# Mutating a minibinder against the oxaloacetate decarboxylase gamma subunit

The starting design is a 67-residue minibinder with three strands and a helix. It pairs its strands with those of its target, the gamma subunit of oxaloacetate decarboxylase from Lactobacillales, and lays its helix against the target's side chains. All structures and binding outcomes here are computed, and none comes from an assay.

Target sequence, possibly one domain of the protein: MKNYEITVNGKLYQVSVKEIDGELNKNKEKEPLKSAKSSVDQMEGVTITAPMPGRILSVKVQENQSVKAGETVCLLEAMKMENEIVAPVDGVVSQIKAQSNQSVEVGEVLILITPN

Starting binder: GPPPPRRRFEVEVIDLETGETRRVRFTWIGEFSERAYIDVARNAMYIVFYGRIDSMTIRPLDPEANQ

This is the structural model for those sequences.
């Protein structure tokens, strides 16, 4: 495990990097369940958007699938890494806009979730 | 064909002013080295800030005394 003090835009963060096993695990800490995300513009429910430009590697969920907050819904390749994109709330996947191998930009809507 | 070796990382980002904590996870693709830890830490900050970074300074807290 490696620890860093990182200053971003003049603000201080403590950052720890730990190598983990390949299995996805549910977080026990009180992380913000509301990741980036709610655009209630023309779509009902909660939107899951791209946090950075990249390419969709795979979509891990299907329409009408129930998901829990923190559950990985797709993988985004960016900056030479696979980034796990997670559901911000418990709910049901109402629409999947993301496709494998699709290029996306910051804020592009990937998946819609109807909250429980 | 067989995929390249993959290493999975979890990054915990603690806002020292508020105490808020975020966790982000990645799988590293490609050649792995000591530099990968810094690159993973940098990528986590890009995710937290949605790429809106004007400046970033990274200071290791744990010296490599065991290496």

The binder's first strand and the following loop run along target L12 to I20, its third strand and flanking loops along target N3 to N9, and its second strand along target K80 to E84. The helix covers target Y4, I6, V8, Y13 and V17 and also reaches target P51, M52 and M81. Binder arginines form salt bridges with target E19, E82 and E84.

## Step 1: T57Y

With T57Y, the binder's predicted hold on the target loosens sharply. Binder T57, in the third strand, pairs its backbone with target T7, whereas the variant cannot be placed reliably. Threonine's β-branched shape may support this strand, but a backbone contact alone does not explain the loss.

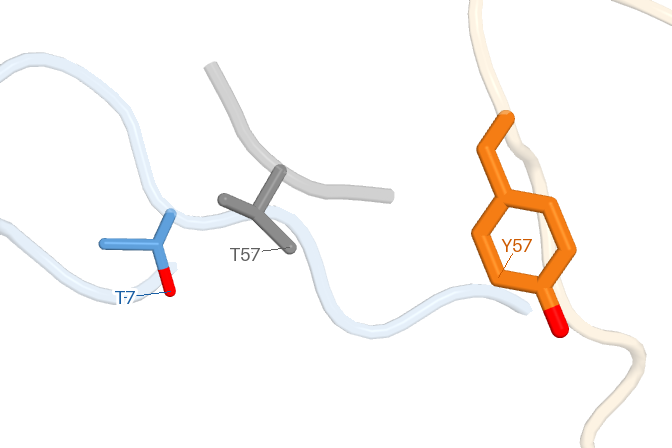
T57Y laid onto the earlier pose beside target T7, with the old side chain gray, the new one orange and the target blue. Dashes in these pictures mark polar contacts in a single prediction; the text goes by what most predictions agree on, which may be fewer bonds.

## Step 2: E12K/F26W/N43L/S55N

With these four mutations in place, predicted binding falls. Binder positions 12 and 55 keep their backbone bonds. In the helix, L43 cannot make the hydrogen bond that N43 made to target N83, and on the second strand W26 trades target N83 for M52. Binder R25 also loses its salt bridge to target E84. The lost polar contacts may be the cost, though no mutation is isolated.

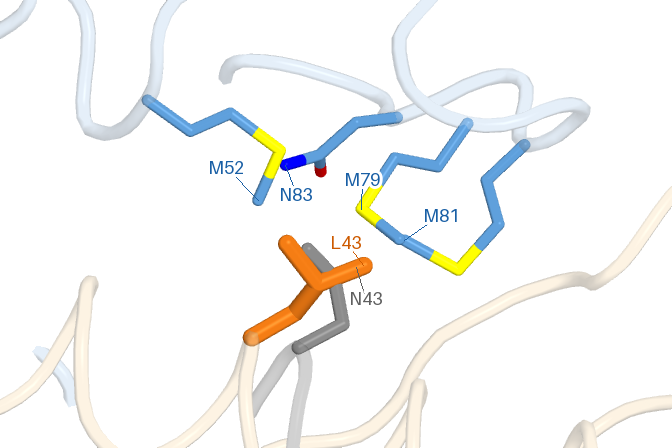
N43L with target M52, M79, M81 and N83.

## Step 3: R8Y/F9A/T21N/E64D

With this set, the binder is predicted to hold the target far less firmly, and no dependable complex emerges. Binder T21 and E64 had no steady contacts, so suspicion falls on the first strand. Tyrosine cannot replace R8's salt bridge to target E84, and alanine lacks the ring that F9 laid against target V17 and E19.

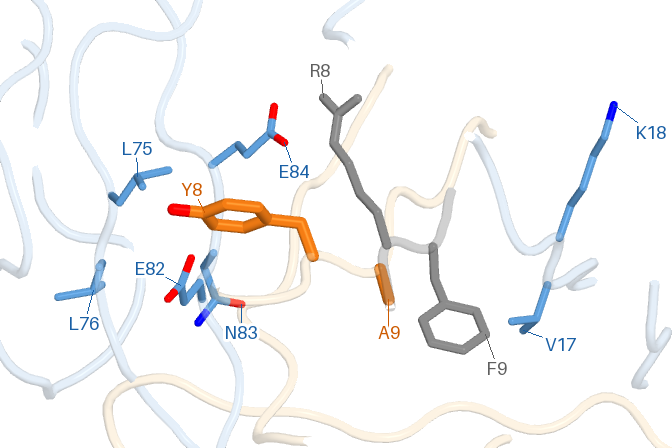
R8Y/F9A laid onto the earlier pose, near target V17, K18, E82 and E84.

## Step 4: R25E

The R25E variant is predicted to bind much less avidly than the running best, and its position on the target is uncertain. Binder R25, on the second strand, held target E84 through both backbone pairing and a salt bridge. A glutamate here would face another carboxylate, so repulsion is a plausible cause.

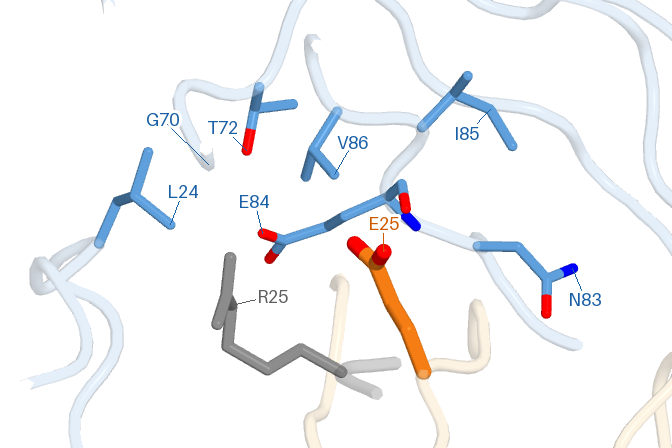
R25E laid onto the earlier pose, near target G70, T72, E84 and V86.

## Step 5: A36D/I47M/Y50G/A65E

In this variant, interaction with the target is predicted to be favoured. Binder I47, in the helix, touched target P51, M52 and N83; the longer, flexible methionine gives up P51 and reaches target I85. Just beyond the helix, G50 only grazes target P51, where the tyrosine had rested. Binder positions 36 and 65 make no steady contact before or after.

A better fit at the helix end is a reasonable guess, but the credit belongs to the set. All four mutations are carried forward in the running best.

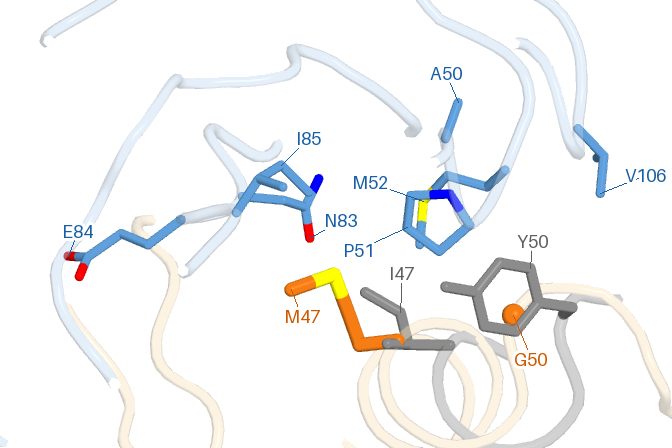
I47M/Y50G with target P51, M52, N83, I85 and V106.

## Step 6: E12N/R25K/I29Q/G50M

If these mutations are made, binding is expected to be poorer. Binder K25 keeps its charge yet loses both the salt bridge and the backbone bond to target E84, suggesting that arginine's reach and shape matter too. Binder N12 keeps its strand pairing, Q29 adds a hydrogen bond to target E82, and M50 meets target T49 and P51, evidently without compensating.

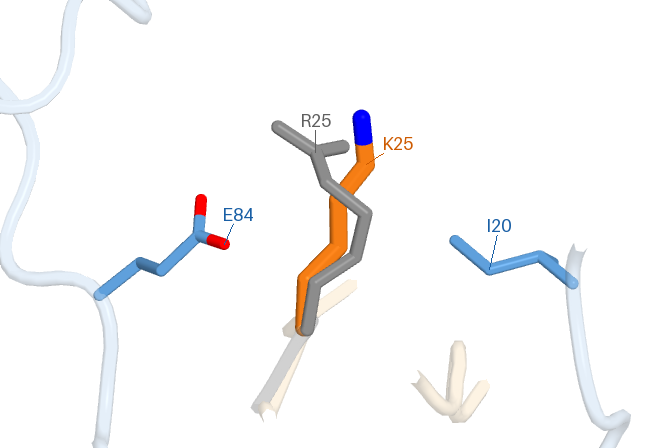
R25K with target I20 and E84.

## Step 7: R8W/E34K/Y46F/M47R

With these changes, the modelled hold loosens greatly. Binder W8 loses the salt bridge to target E84, and K34 loses the one to target K2. Binder R47 brings a charge to methionine's largely nonpolar site and only brushes it. Although binder F46 gains contact with target M52 and P53, the other changes offer several possible causes for the drop.

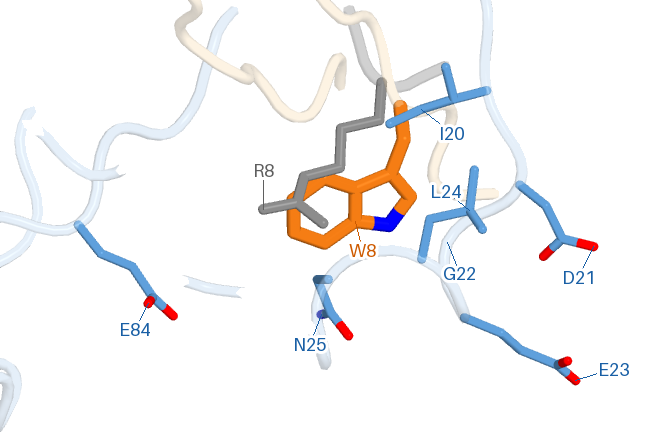
R8W with target I20, G22, L24 and E84.

## Step 8: T21I

With T21I in place, predicted binding stays about level. Neither side chain at this second-strand position touches the target steadily, which probably explains the indifference. The running best keeps T21.

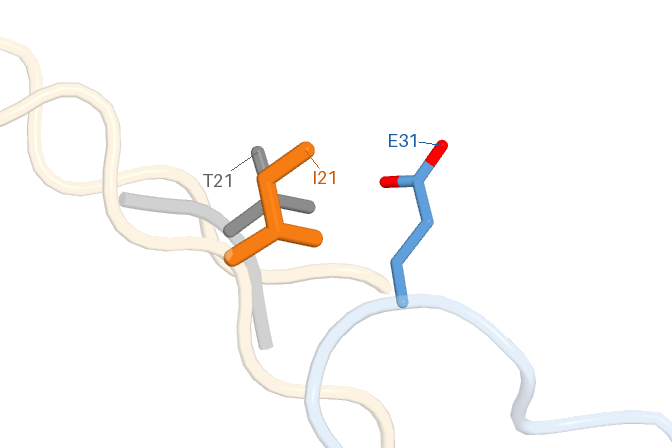
T21I with target E31.

## Step 9: I14P/D15A/E17S/I53K

With this set, the binder is expected to hold the target less firmly. Proline has no amide hydrogen, and binder P14 loses the backbone pairing with target Q14; the neighbouring bond from binder L16 to target L12 goes too. D15A and E17S remove salt bridges to target K11, while binder K53 still touches target V8. This end of the first strand appears to come unfastened.

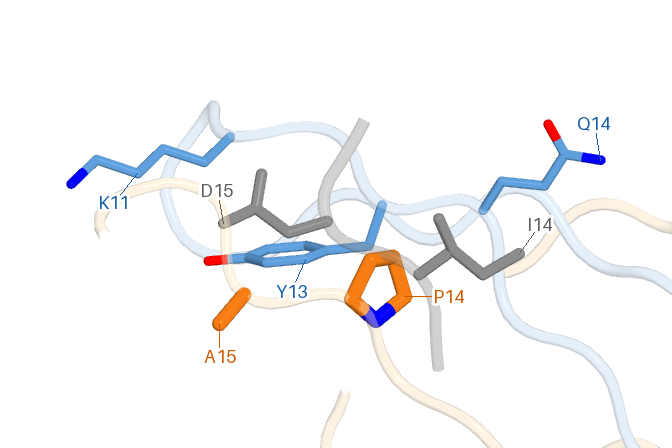
I14P/D15A with target K11, Y13 and Q14.

## Step 10: F9H/T27I/I58L/P60R

This variant is predicted to bind far less avidly than the running best. Binder H9, smaller and more polar than phenylalanine, loses target V17. On the third strand, L58 keeps target I6 but loses Y4. Binder I27 and R60 preserve their predecessors' contacts. Thinner hydrophobic packing may be responsible, though these modest shifts do not fully explain so large a fall.

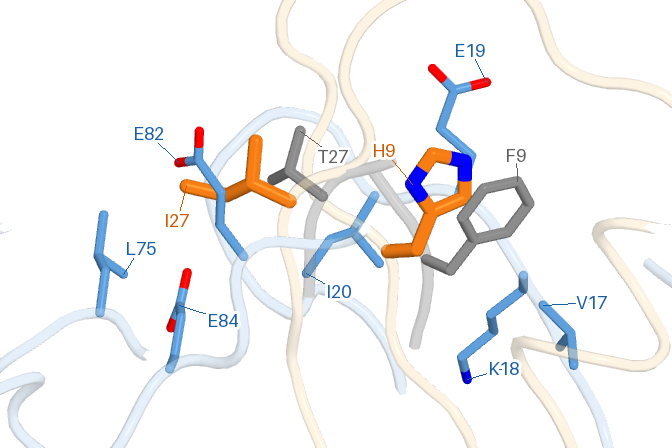
F9H/T27I with target V17, K18, E19 and E82.

## Step 11: R8M/E12V/V40H/Y46F

Under these mutations, the modelled interaction is disfavoured. Binder M8 still lies against target I20 but has no charge to offer target E84. The other three positions keep their partners. The missing salt bridge is the clearest suspect, although the polar H40 may also sit poorly against target V17.

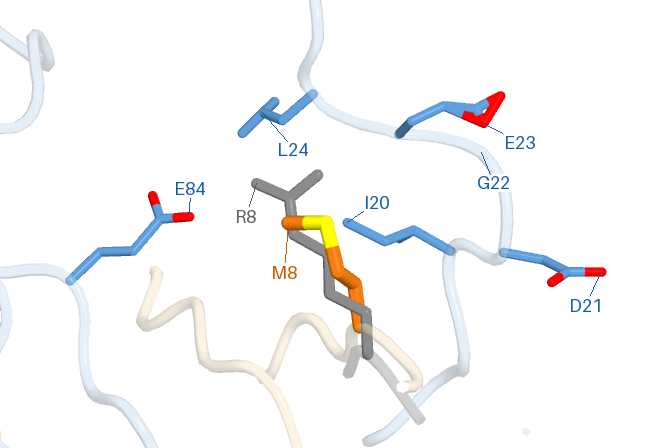
R8M with target I20, L24 and E84.

## Step 12: R7N/E10D/G50I/I53L

If this set is introduced, binding is predicted to be poorer. Binder N7 offers target E19 a hydrogen bond where arginine gave a salt bridge and packing. Binder D10 and L53 keep the earlier contacts. Binder I50 meets target P51, while M47 loses target I85. Either the lost charge or crowding at the helix end could account for the result.

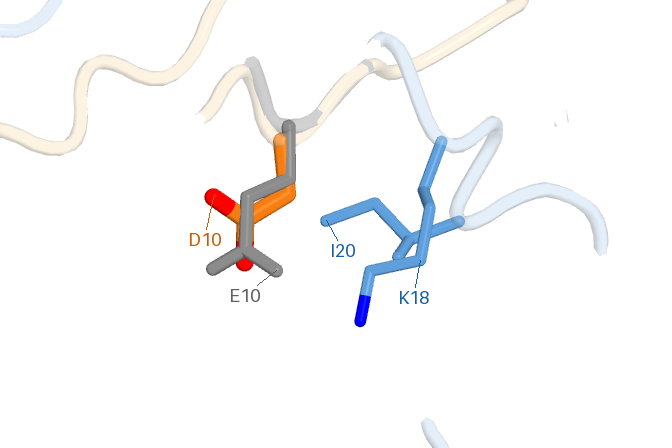
E10D with target K18 and I20.

## Step 13: F26V

With F26V, the predicted hold tightens. Valine touches target M81 and N83 just as phenylalanine did. Elsewhere, binder M47 gains target P51 and the backbone of binder I38 bonds to target Y4, while binder R25 leaves target I20. A compact, β-branched residue suits a strand and may let the helix settle closer. V26 joins the running best.

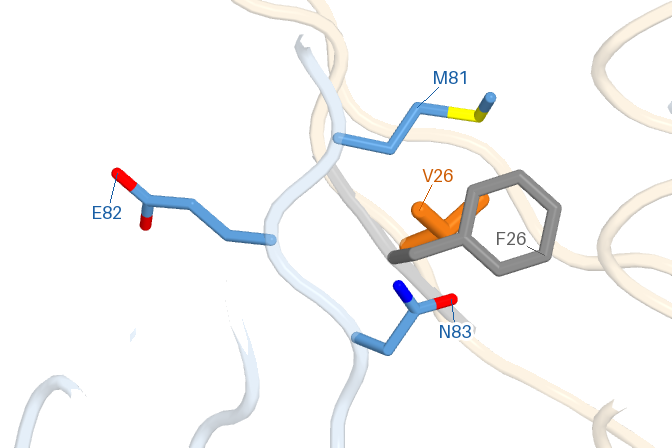
F26V with target M81, E82 and N83.

## Step 14: S55E

With S55E in place, computed binding stays roughly level. This binder loop residue holds target N9 through its backbone, which glutamate does as well, so the side chain seems to matter little. The mutation is not kept.

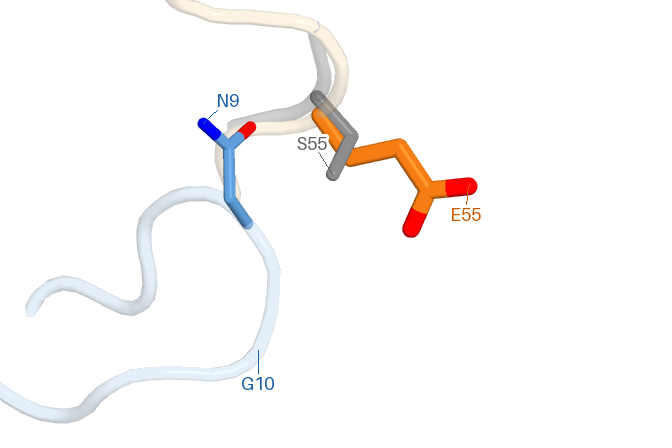
S55E with target N9 and G10.

## Step 15: M47K

With M47K, the binder is predicted to hold the target much less firmly. Methionine nestled among target P51, M52, N83 and I85, whereas lysine only skims the site. Target E84 also loses its salt bridge with binder R8 and its backbone bond with binder R25. The two side chains are similar in size, so the cost of burying a charge is the likely cause, consistent with R47 in step 7.

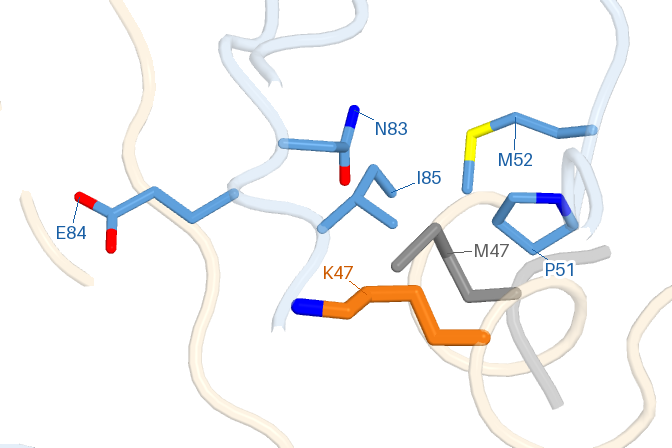
M47K with target P51, M52, N83, E84 and I85.

## Step 16: I14F

The I14F variant is expected to bind about as well as the running best. Unlike proline, phenylalanine keeps the backbone bond to target Q14, and it adds packing there. Binder L16 meanwhile loses its bond to target L12 and its contact with target Y13, perhaps cancelling the gain. The binder keeps I14.

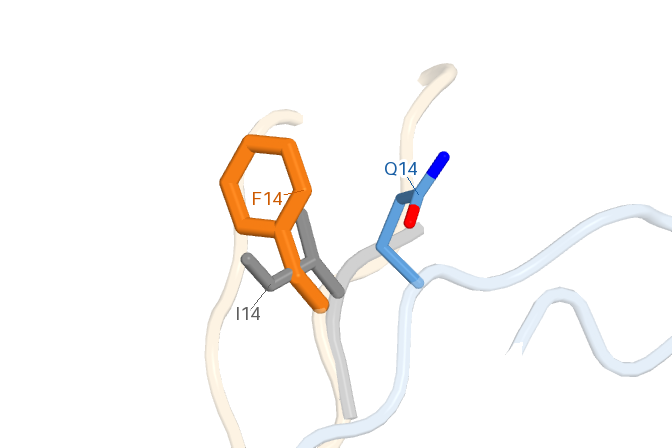
I14F with target Q14.

## Step 17: A41R

Under A41R, the predicted interaction is disfavoured. Arginine still touches target Y4, but along the helix binder I38 loses that tyrosine and binder V40 loses target V17. The long, charged side chain probably props the helix away from a surface that alanine lets it approach. A41 stays.

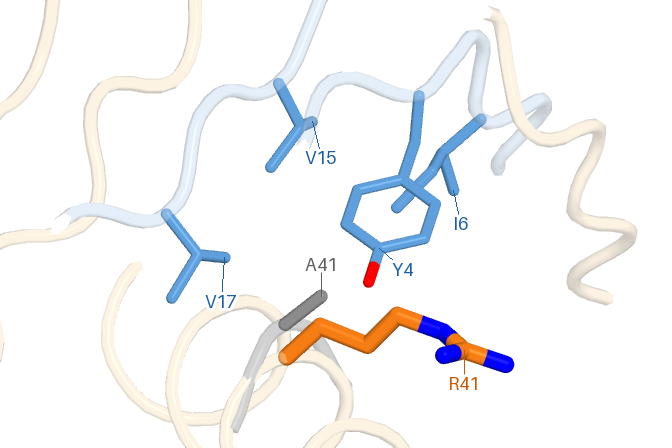
A41R with target Y4, I6, V15 and V17.

## The final design: F26V/A36D/I47M/Y50G/A65E

The best design overall combines the mutations of steps 5 and 13. It is predicted to bind far better than the start, and its interface is modelled with confidence.

Final binder: GPPPPRRRFEVEVIDLETGETRRVRVTWIGEFSERDYIDVARNAMYMVFGGRIDSMTIRPLDPEENQ

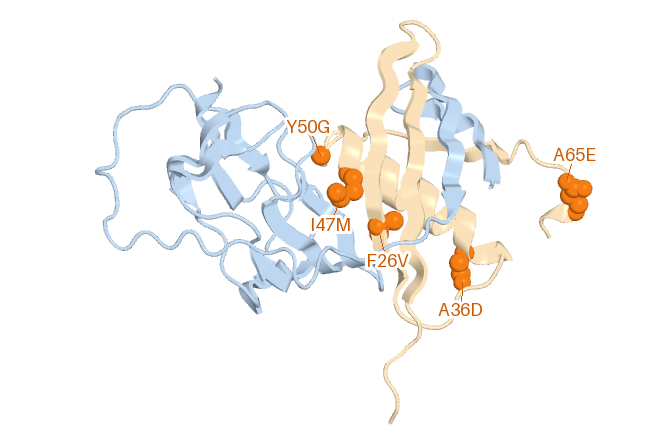
The final complex, with the target pale blue, the binder pale orange and the side chains that differ from the start as orange spheres.

## What this target wants

The predictions favour a binder that pairs backbones with the target's strands around T7, Q14 and E82, with threonine retained at binder position 57. They favour arginine at binder 25 facing target E84 and, on the weaker evidence of grouped mutations, arginines at binder 7 and 8 and acidic residues opposite target K2 and K11.

On the nonpolar surfaces, they favour valine over phenylalanine at binder 26, a small residue at 41, and an uncharged, hydrophobic one such as methionine at 47. Binder F9, G50 and I58 look worth keeping, though none was tested alone. Binder positions 14, 21 and 55 tolerate the single substitutions tried. The predictions argue against a positive charge at binder 47, a negative one at 25, long or bulky side chains at 41 and 57, and probably proline wherever the backbone must pair with the target.